Editing a minibinder against a helix-destabilizing protein

The starting design was an 81-residue minibinder that lay with its second helix across its target, a helix-destabilizing protein or possibly one domain of it.

Target sequence: MAIMRSEIKSGGGGDWLGIKTGKIVNITDDSSKWSWADVYLNVEFEVEGSQYPRVMKIAGSFDREADGRIKDCTLLKRITFFLDALGEQGGVNQDGKWETEDGQPISNICDHLNKYCGVNLTIFIFKELSKNGQAYTRVHNKVLPVSAGSEKELESYIEFLRSKGFLKEAPEDMSKPANNVVMNGTDSENFDASGISVENL

Starting design: MSEEERRRRRRYRIRVLRPSIPSVISRYRRKKKELEAAKASGASSEVIEDLEDYLDNLYEELKEQLFELDQLEKEDRRDQQ

The predicted pose of the binder on its target:
Amino acid sequence: MAIMRSEIKSGGGGDWLGIKTGKIVNITDDSSKWSWADVYLNVEFEVEGSQYPRVMKIAGSFDREADGRIKDCTLLKRITFFLDALGEQGGVNQDGKWETEDGQPISNICDHLNKYCGVNLTIFIFKELSKNGQAYTRVHNKVLPVSAGSEKELESYIEFLRSKGFLKEAPEDMSKPANNVVMNGTDSENFDASGISVENL
Amino acid sequence: MSEEERRRRRRYRIRVLRPSIPSVISRYRRKKKELEAAKASGASSEVIEDLEDYLDNLYEELKEQLFELDQLEKEDRRDQQ
Repeated sequence: MAIMRSEIKSGGGGDWLGIKTGKIVNITDDSSKWSWADVYLNVEFEVEGSQYPRVMKIAGSFDREADGRIKDCTLLKRITFFLDALGEQGGVNQDGKWETEDGQPISNICDHLNKYCGVNLTIFIFKELSKNGQAYTRVHNKVLPVSAGSEKELESYIEFLRSKGFLKEAPEDMSKPANNVVMNGTDSENFDASGISVENL
Repeated sequence: MSEEERRRRRRYRIRVLRPSIPSVISRYRRKKKELEAAKASGASSEVIEDLEDYLDNLYEELKEQLFELDQLEKEDRRDQQ
């Protein structure tokens, strides 16, 4: 069964805050908790200067053909970014099931991927301003191996998001959380108010 | 891969993305109405959190698709010059 990969390319260049080297320290699977997701992985990064792990969520639902085979989609792209950054040759097959390069089933994807603990990646960490004005920390899904070209590539992607108003960053001094604040990005009423149109892109 | 094959795959992906973006917007709006109804009916916090997490994901999917389309269209214009 064929291993699926997204053919999507990344852009280059730009300025921003929060491009860091993150070291993978743990990967967990929450797919049984969330009814909407076909894949829900939490990748924890240790980052120099941060007392707490920073978490990247790789989550989504596959888009499928009428016969049920997965097709190129956002979730597959997110998976592809991560697996390519790791040099992992396995992935999801046409049914959306995890397999090694040789086509052997992977029964526990977290056991398989946790062999990459200790690997450093180029990541973008930012404070996202929620609808309620609270800030919370996110690691963006676009991750790359550590190399000189990686930072420039990630800068270009972030510059695009900023130029289109899609990156709702909290100002640095507004990002200091209260002692008991729990961040979540759950209210998206502003999505409709943003008036995003295909034609404006 | 050959240059012609690469251009063909790029144009196919553009044709997929253009209808996908309105579809994601439509799904977002429907799921948003579900969230509002769940809140009005007093649904549990677990139900509310599940719907909110899905809506966050749809918003992120939209941003990723818009970025991809922008990049692919720039590449397509460049190759046609």

At one end of that helix, binder D50, D53, Y54 and N57 gathered around a target loop containing W34, S35 and W36. In the middle, binder E60 and E64 formed salt bridges with target R138 and R78, respectively, while binder E61 and Q65 met target T74. Farther along, binder K63, L66 and F67 rested on the target's aromatic patch of Y157, F160 and F166. All structures and binding changes described here were computed, not measured.

1. The first mutant was D53L. Binder D53 lay against target W34, W36 and Y40, hydrogen-bonded to the latter two and formed a salt bridge with target K57. Predicted binding was about the same, so the starting design stayed. Leucine still touched both tryptophans but lost the other contacts, suggesting that the aspartate's polar bonds brought little net benefit.

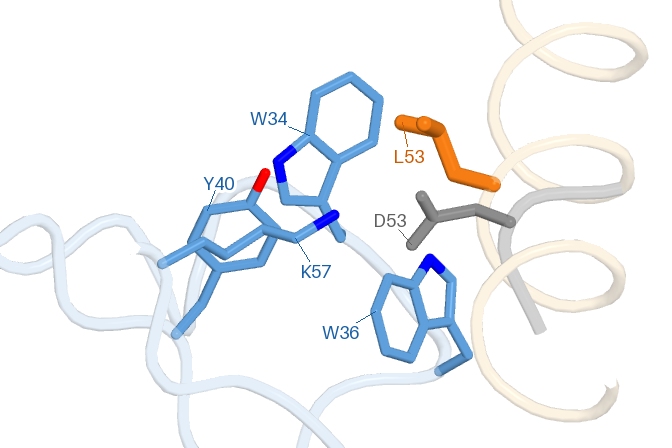
D53L is shown with the old side chain in gray, the new one in orange, and target W34, W36, Y40 and K57 in blue. Here and below, any dashes link polar atoms that lie close in one sampled model; the text goes by what most predictions agree on, which may be fewer bonds.

2. D53S replaced the same aspartate, beside the target's tryptophan loop, with a small neutral residue. This mutant was predicted to bind better and became the best design so far. Serine kept contact with target W34 and W36, including a hydrogen bond to W36, but no longer reached target Y40 or K57. The binder also shifted, which may have mattered, since the local contacts alone did not explain the gain.

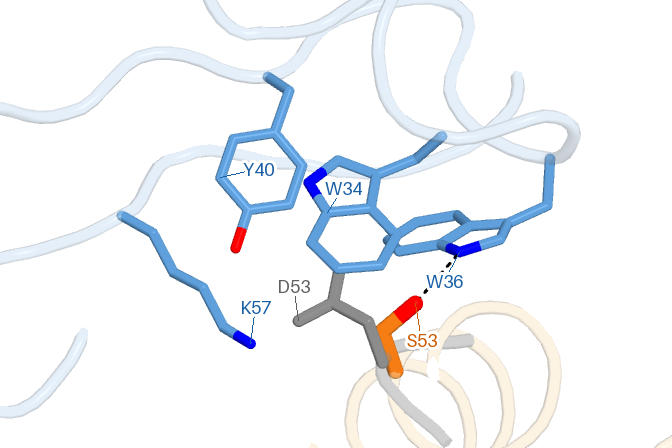
D53S is shown with target W34, W36, Y40 and K57.

3. R29F+E64A+Q65N changed both helices. Binder R29 had grazed target L201, binder E64 had paired with target R78, and binder Q65 had hydrogen-bonded to target T74. Predicted binding was far weaker, and the binder could not be placed reliably. Disrupting the central polar contacts was a plausible cause, though no single edit could be blamed.

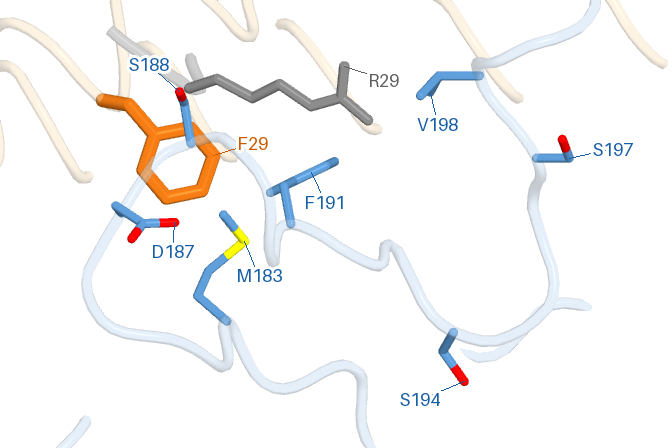
R29F is shown with target residues including M183, D187, S188 and F191.

4. F67Y added a hydroxyl to the binder ring resting on target Y157 and F160. The prediction hardly moved, and the edit was not kept. Tyrosine touched the same partners, so this patch seemed to accept either ring.

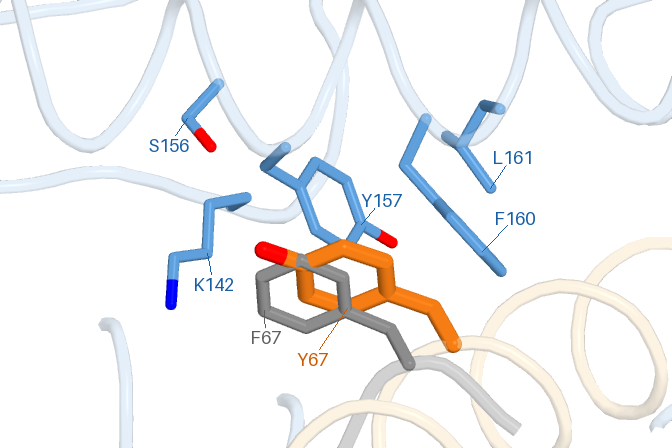
F67Y is shown with target residues including Y157, F160 and L161.

5. E61I put a branched hydrocarbon in place of the binder glutamate lying against target T74. The mutant was predicted to bind far worse. No dependable bound arrangement emerged, leaving no new contacts to inspect. Isoleucine may have been a poor match for the polar surface around target T74 and R78.

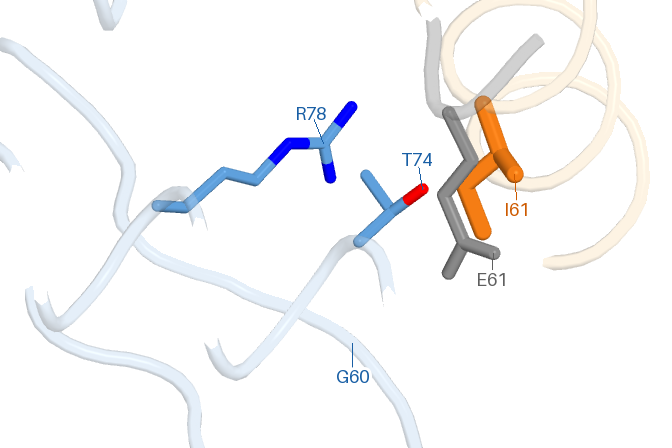
E61I is shown with target G60, T74 and R78.

6. E61N exchanged that same glutamate on target T74 for a shorter, neutral amide. Predicted binding was weaker, so binder E61 stayed. Asparagine still touched T74 and gained a hydrogen bond to target R78, but the binder moved and its Q65 lost the hydrogen bond to T74. Polarity alone was apparently not enough, and glutamate's reach or negative charge may have helped seat the helix.

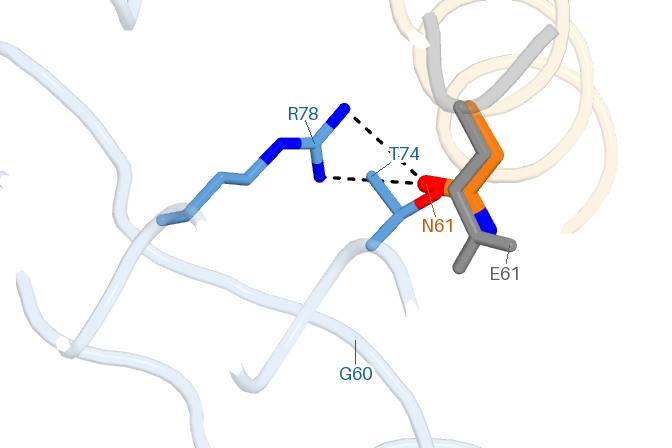
E61N is shown with target G60, T74 and R78.

7. K63A trimmed a binder lysine that lay on target F166 and hydrogen-bonded to its backbone. Predicted binding was stronger, and K63A joined D53S in the best design so far. Alanine kept contact with F166 as the binder settled differently. Binder E52 now touched target K131, binder D56 formed a salt bridge with target K168, and binder Y59 hydrogen-bonded to the backbone of target G165. Removing a long, positive side chain near the target's own lysines may have allowed this fit.

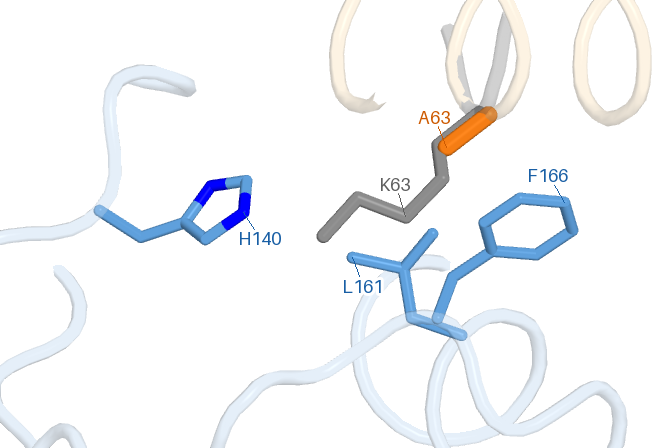
K63A is shown with target H140, L161 and F166.

8. Next came V16T+S53D+Y59V. Binder V16 had no lasting target contact, and binder S53 sat on the tryptophan loop. Binder Y59 lay against target F166, K168, V181 and M183 and hydrogen-bonded to the target backbone at G165 and V181. The mutant was predicted to bind about equally well and was set aside. Aspartate regained its bonds to target Y40 and K57, while valine touched only target F166 and M183. Gains and losses may have cancelled, or each may have been small.

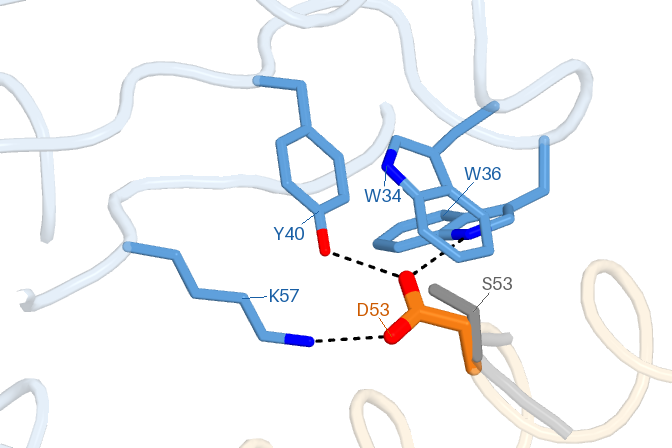
S53D is shown with target W34, W36, Y40 and K57.

9. K33S shortened a lysine on the binder's first helix that had no consistent partner on the target. Predicted binding was essentially unchanged, and the lysine stayed. Serine found no partner either, which probably explained the lack of effect.

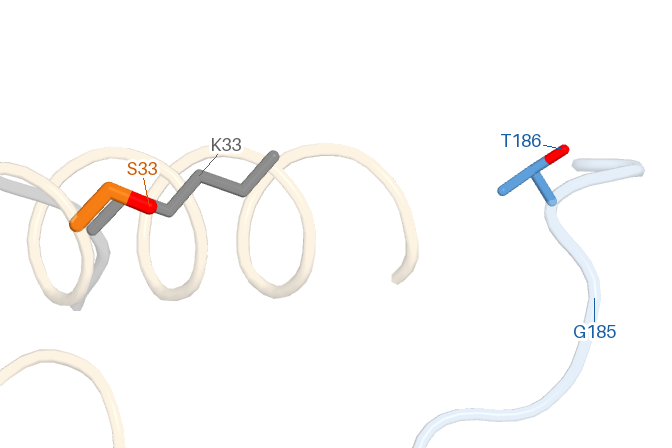
Binder edit K33S is shown with target G185 and T186.

10. E52W+E61R+E64Y replaced three binder glutamates. E52 had formed a salt bridge with target K131, E61 had touched target T74, and E64 had bonded to target R78 and N141. The result was far weaker predicted binding. In a shifted complex, binder W52 lay on target K131, binder R61 bonded to target D63 and the backbone of target D72, and binder Y64 met target K77, F81 and Y157. Binder D50 lost its hydrogen bonds to target S35. The new contacts probably failed to offset removing acids from a positively charged surface, although the edits' effects could not be separated.

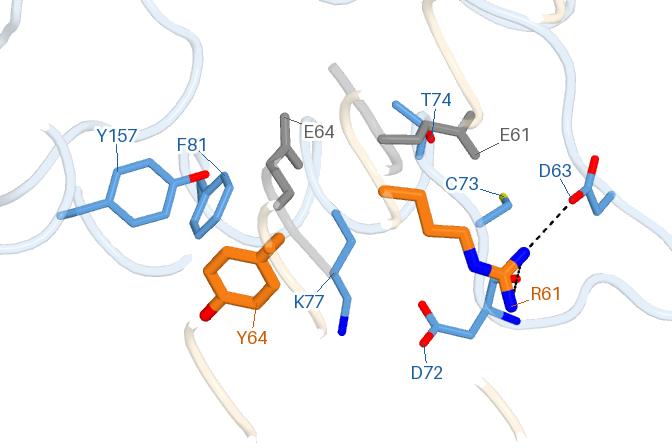
E64Y and E61R are shown with target residues including D63, D72, K77, F81 and Y157.

11. Y28F removed the hydroxyl from a binder tyrosine touching target M183. Predicted binding held level, and the edit was dropped. Phenylalanine rested on target L201 instead, apparently trading one hydrophobic contact for a comparable one.

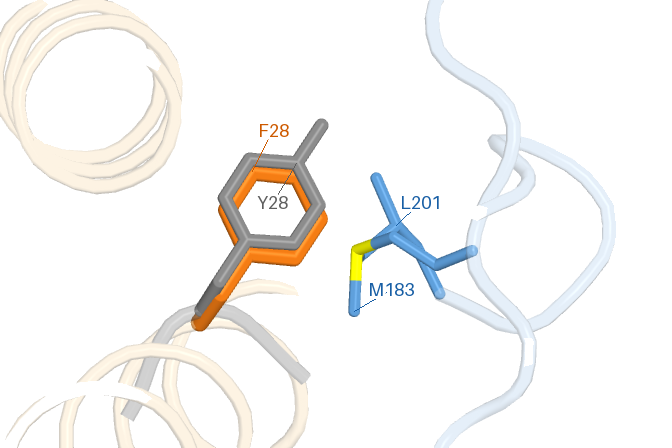
Y28F is shown with target M183 and L201.

12. Y28H+K32F+F67Y altered binder Y28 on target M183, binder K32, which lacked a stable contact, and binder F67 on target Y157 and F160. The mutant was predicted to bind better, and all three edits entered the best design so far. Binder H28 and Y67 kept their predecessors' partners, binder F32 lay against target N184 and G185, and binder I25 gained contact with target M183 and S188. Since F67Y alone had changed little earlier, a snugger first helix was a likely reason, but neither edit there was tested alone.

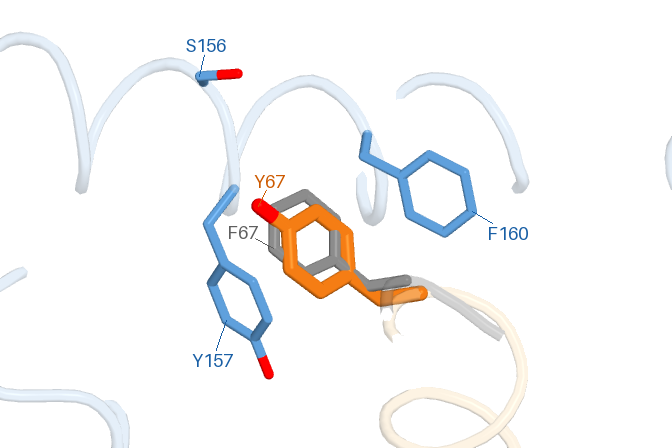
F67Y is shown with target S156, Y157 and F160.

13. I25L moved the branch point of a binder side chain nestled against target M183, S188 and F191. It made little difference to predicted binding, and isoleucine stayed. Leucine touched target F191 and V198, suggesting that this hydrophobic surface could accommodate either shape.

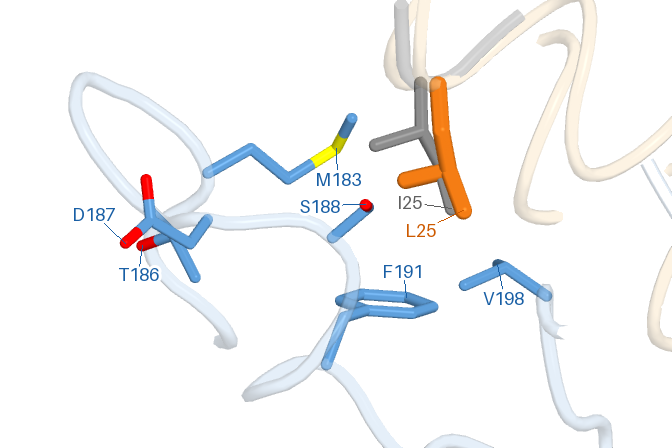
I25L is shown with target residues including M183, S188, F191 and V198.

14. Y54W+D56E+L66F enlarged three binder residues. Y54 had touched target W36, D56 had paired with target K168, and L66 had rested on target F166 and I196. Predicted binding was similar, so none of the edits was kept. Tryptophan stayed on target W36, and phenylalanine added target L201. Glutamate switched to salt bridges with target K57 and R138 but approached the negative target E128. That repulsion, with some packing lost elsewhere, may have offset any gains.

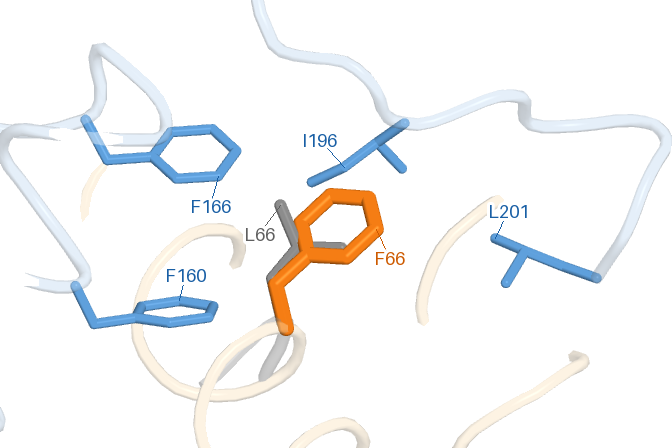
L66F is shown with target F160, F166, I196 and L201.

15. Y54W alone enlarged the binder ring beside target W36. The mutant was predicted to bind about as well as the best design so far, which remained in place. The larger ring reached no additional partner, so its extra surface probably went unused.

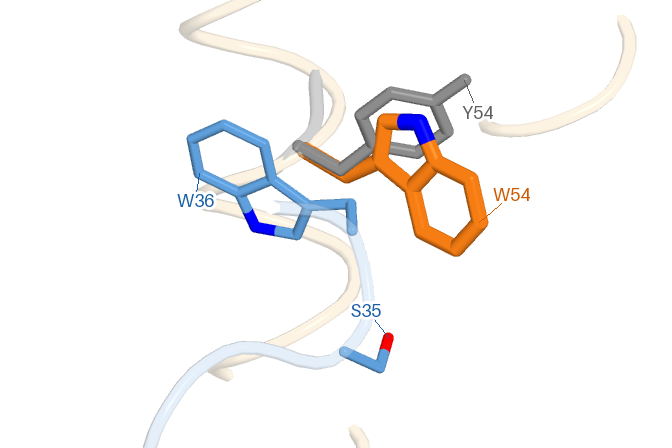
Y54W is shown with target S35 and W36.

16. K39E+S53D+Y54G reversed the charge of binder K39, which had no regular partner, and changed binder S53 and Y54 at the target's tryptophan loop. There was no clear change in predicted binding, and the edits were left behind. Binder E39 formed a salt bridge with target K131, binder D53 bonded again to target Y40 and K57, and binder G54 only brushed target W36. The added polar contacts may have balanced the missing ring, or that ring may have mattered little.

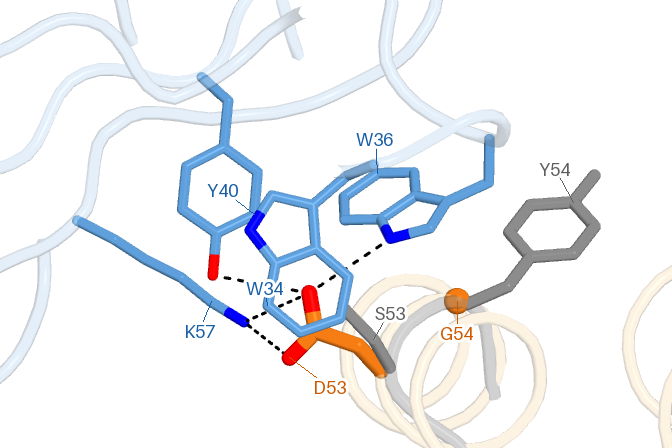
S53D and Y54G are shown with target W34, W36, Y40 and K57.

17. P22Y replaced a proline in the binder's first helix that touched target V198. Predicted binding stayed about where it was, and proline was retained. Tyrosine reached target L201, but binder I25 lost contact with target M183 and S188, in what looked like an even trade.

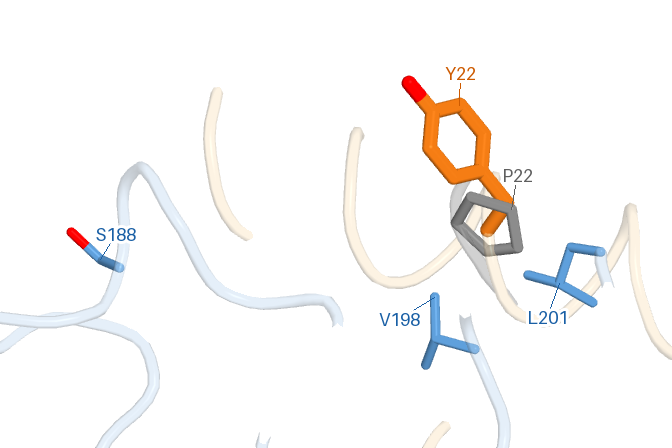
P22Y is shown with target S188, V198 and L201.

The best design overall was mutant 12, carrying Y28H+K32F+D53S+K63A+F67Y relative to the start. It was predicted to bind far better than the starting design, and its interface was modelled with confidence.

Final design: MSEEERRRRRRYRIRVLRPSIPSVISRHRRKFKELEAAKASGASSEVIEDLESYLDNLYEELAEQLYELDQLEKEDRRDQQ

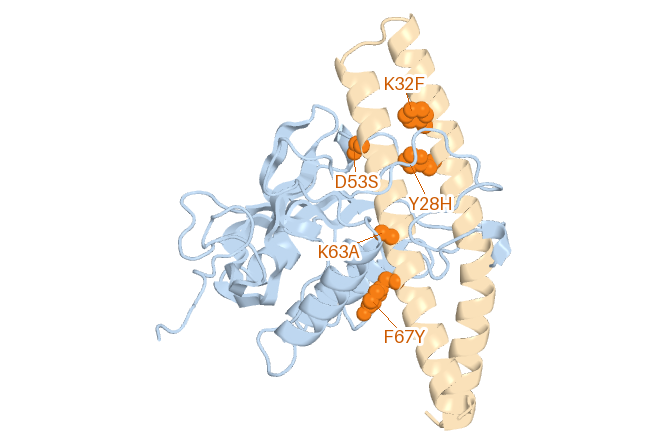
The final complex is shown with the target in pale blue, the binder in pale orange and the side chains that differ from the start as orange spheres.

For this target, the predictions favored an acidic, polar center on the binder's second helix. Glutamate at binder position 61, against target T74, had the clearest support, since asparagine weakened predicted binding and isoleucine weakened it greatly. Binder E64, facing target R78, and binder Q65, facing target T74, also looked worth keeping, though they were changed only in combinations. Binder D56, E60 and E68 added salt bridges to target K168, R138 and K77.

Small side chains were favored at two binder positions: alanine at 63, against target F166, and serine at 53, against target W34 and W36. The serine preference was less firm, because combinations restoring aspartate fared about as well. Binder position 67 accepted phenylalanine or tyrosine against target Y157 and F160. On the first helix, the favored design laid I25, H28 and F32 along the target loop from M183 to S188.

The predictions gave no reward for extra bulk at binder positions 22 or 54. Above all, they argued against replacing the binder's central glutamates with hydrophobic or positive side chains, even where the replacements found contacts of their own.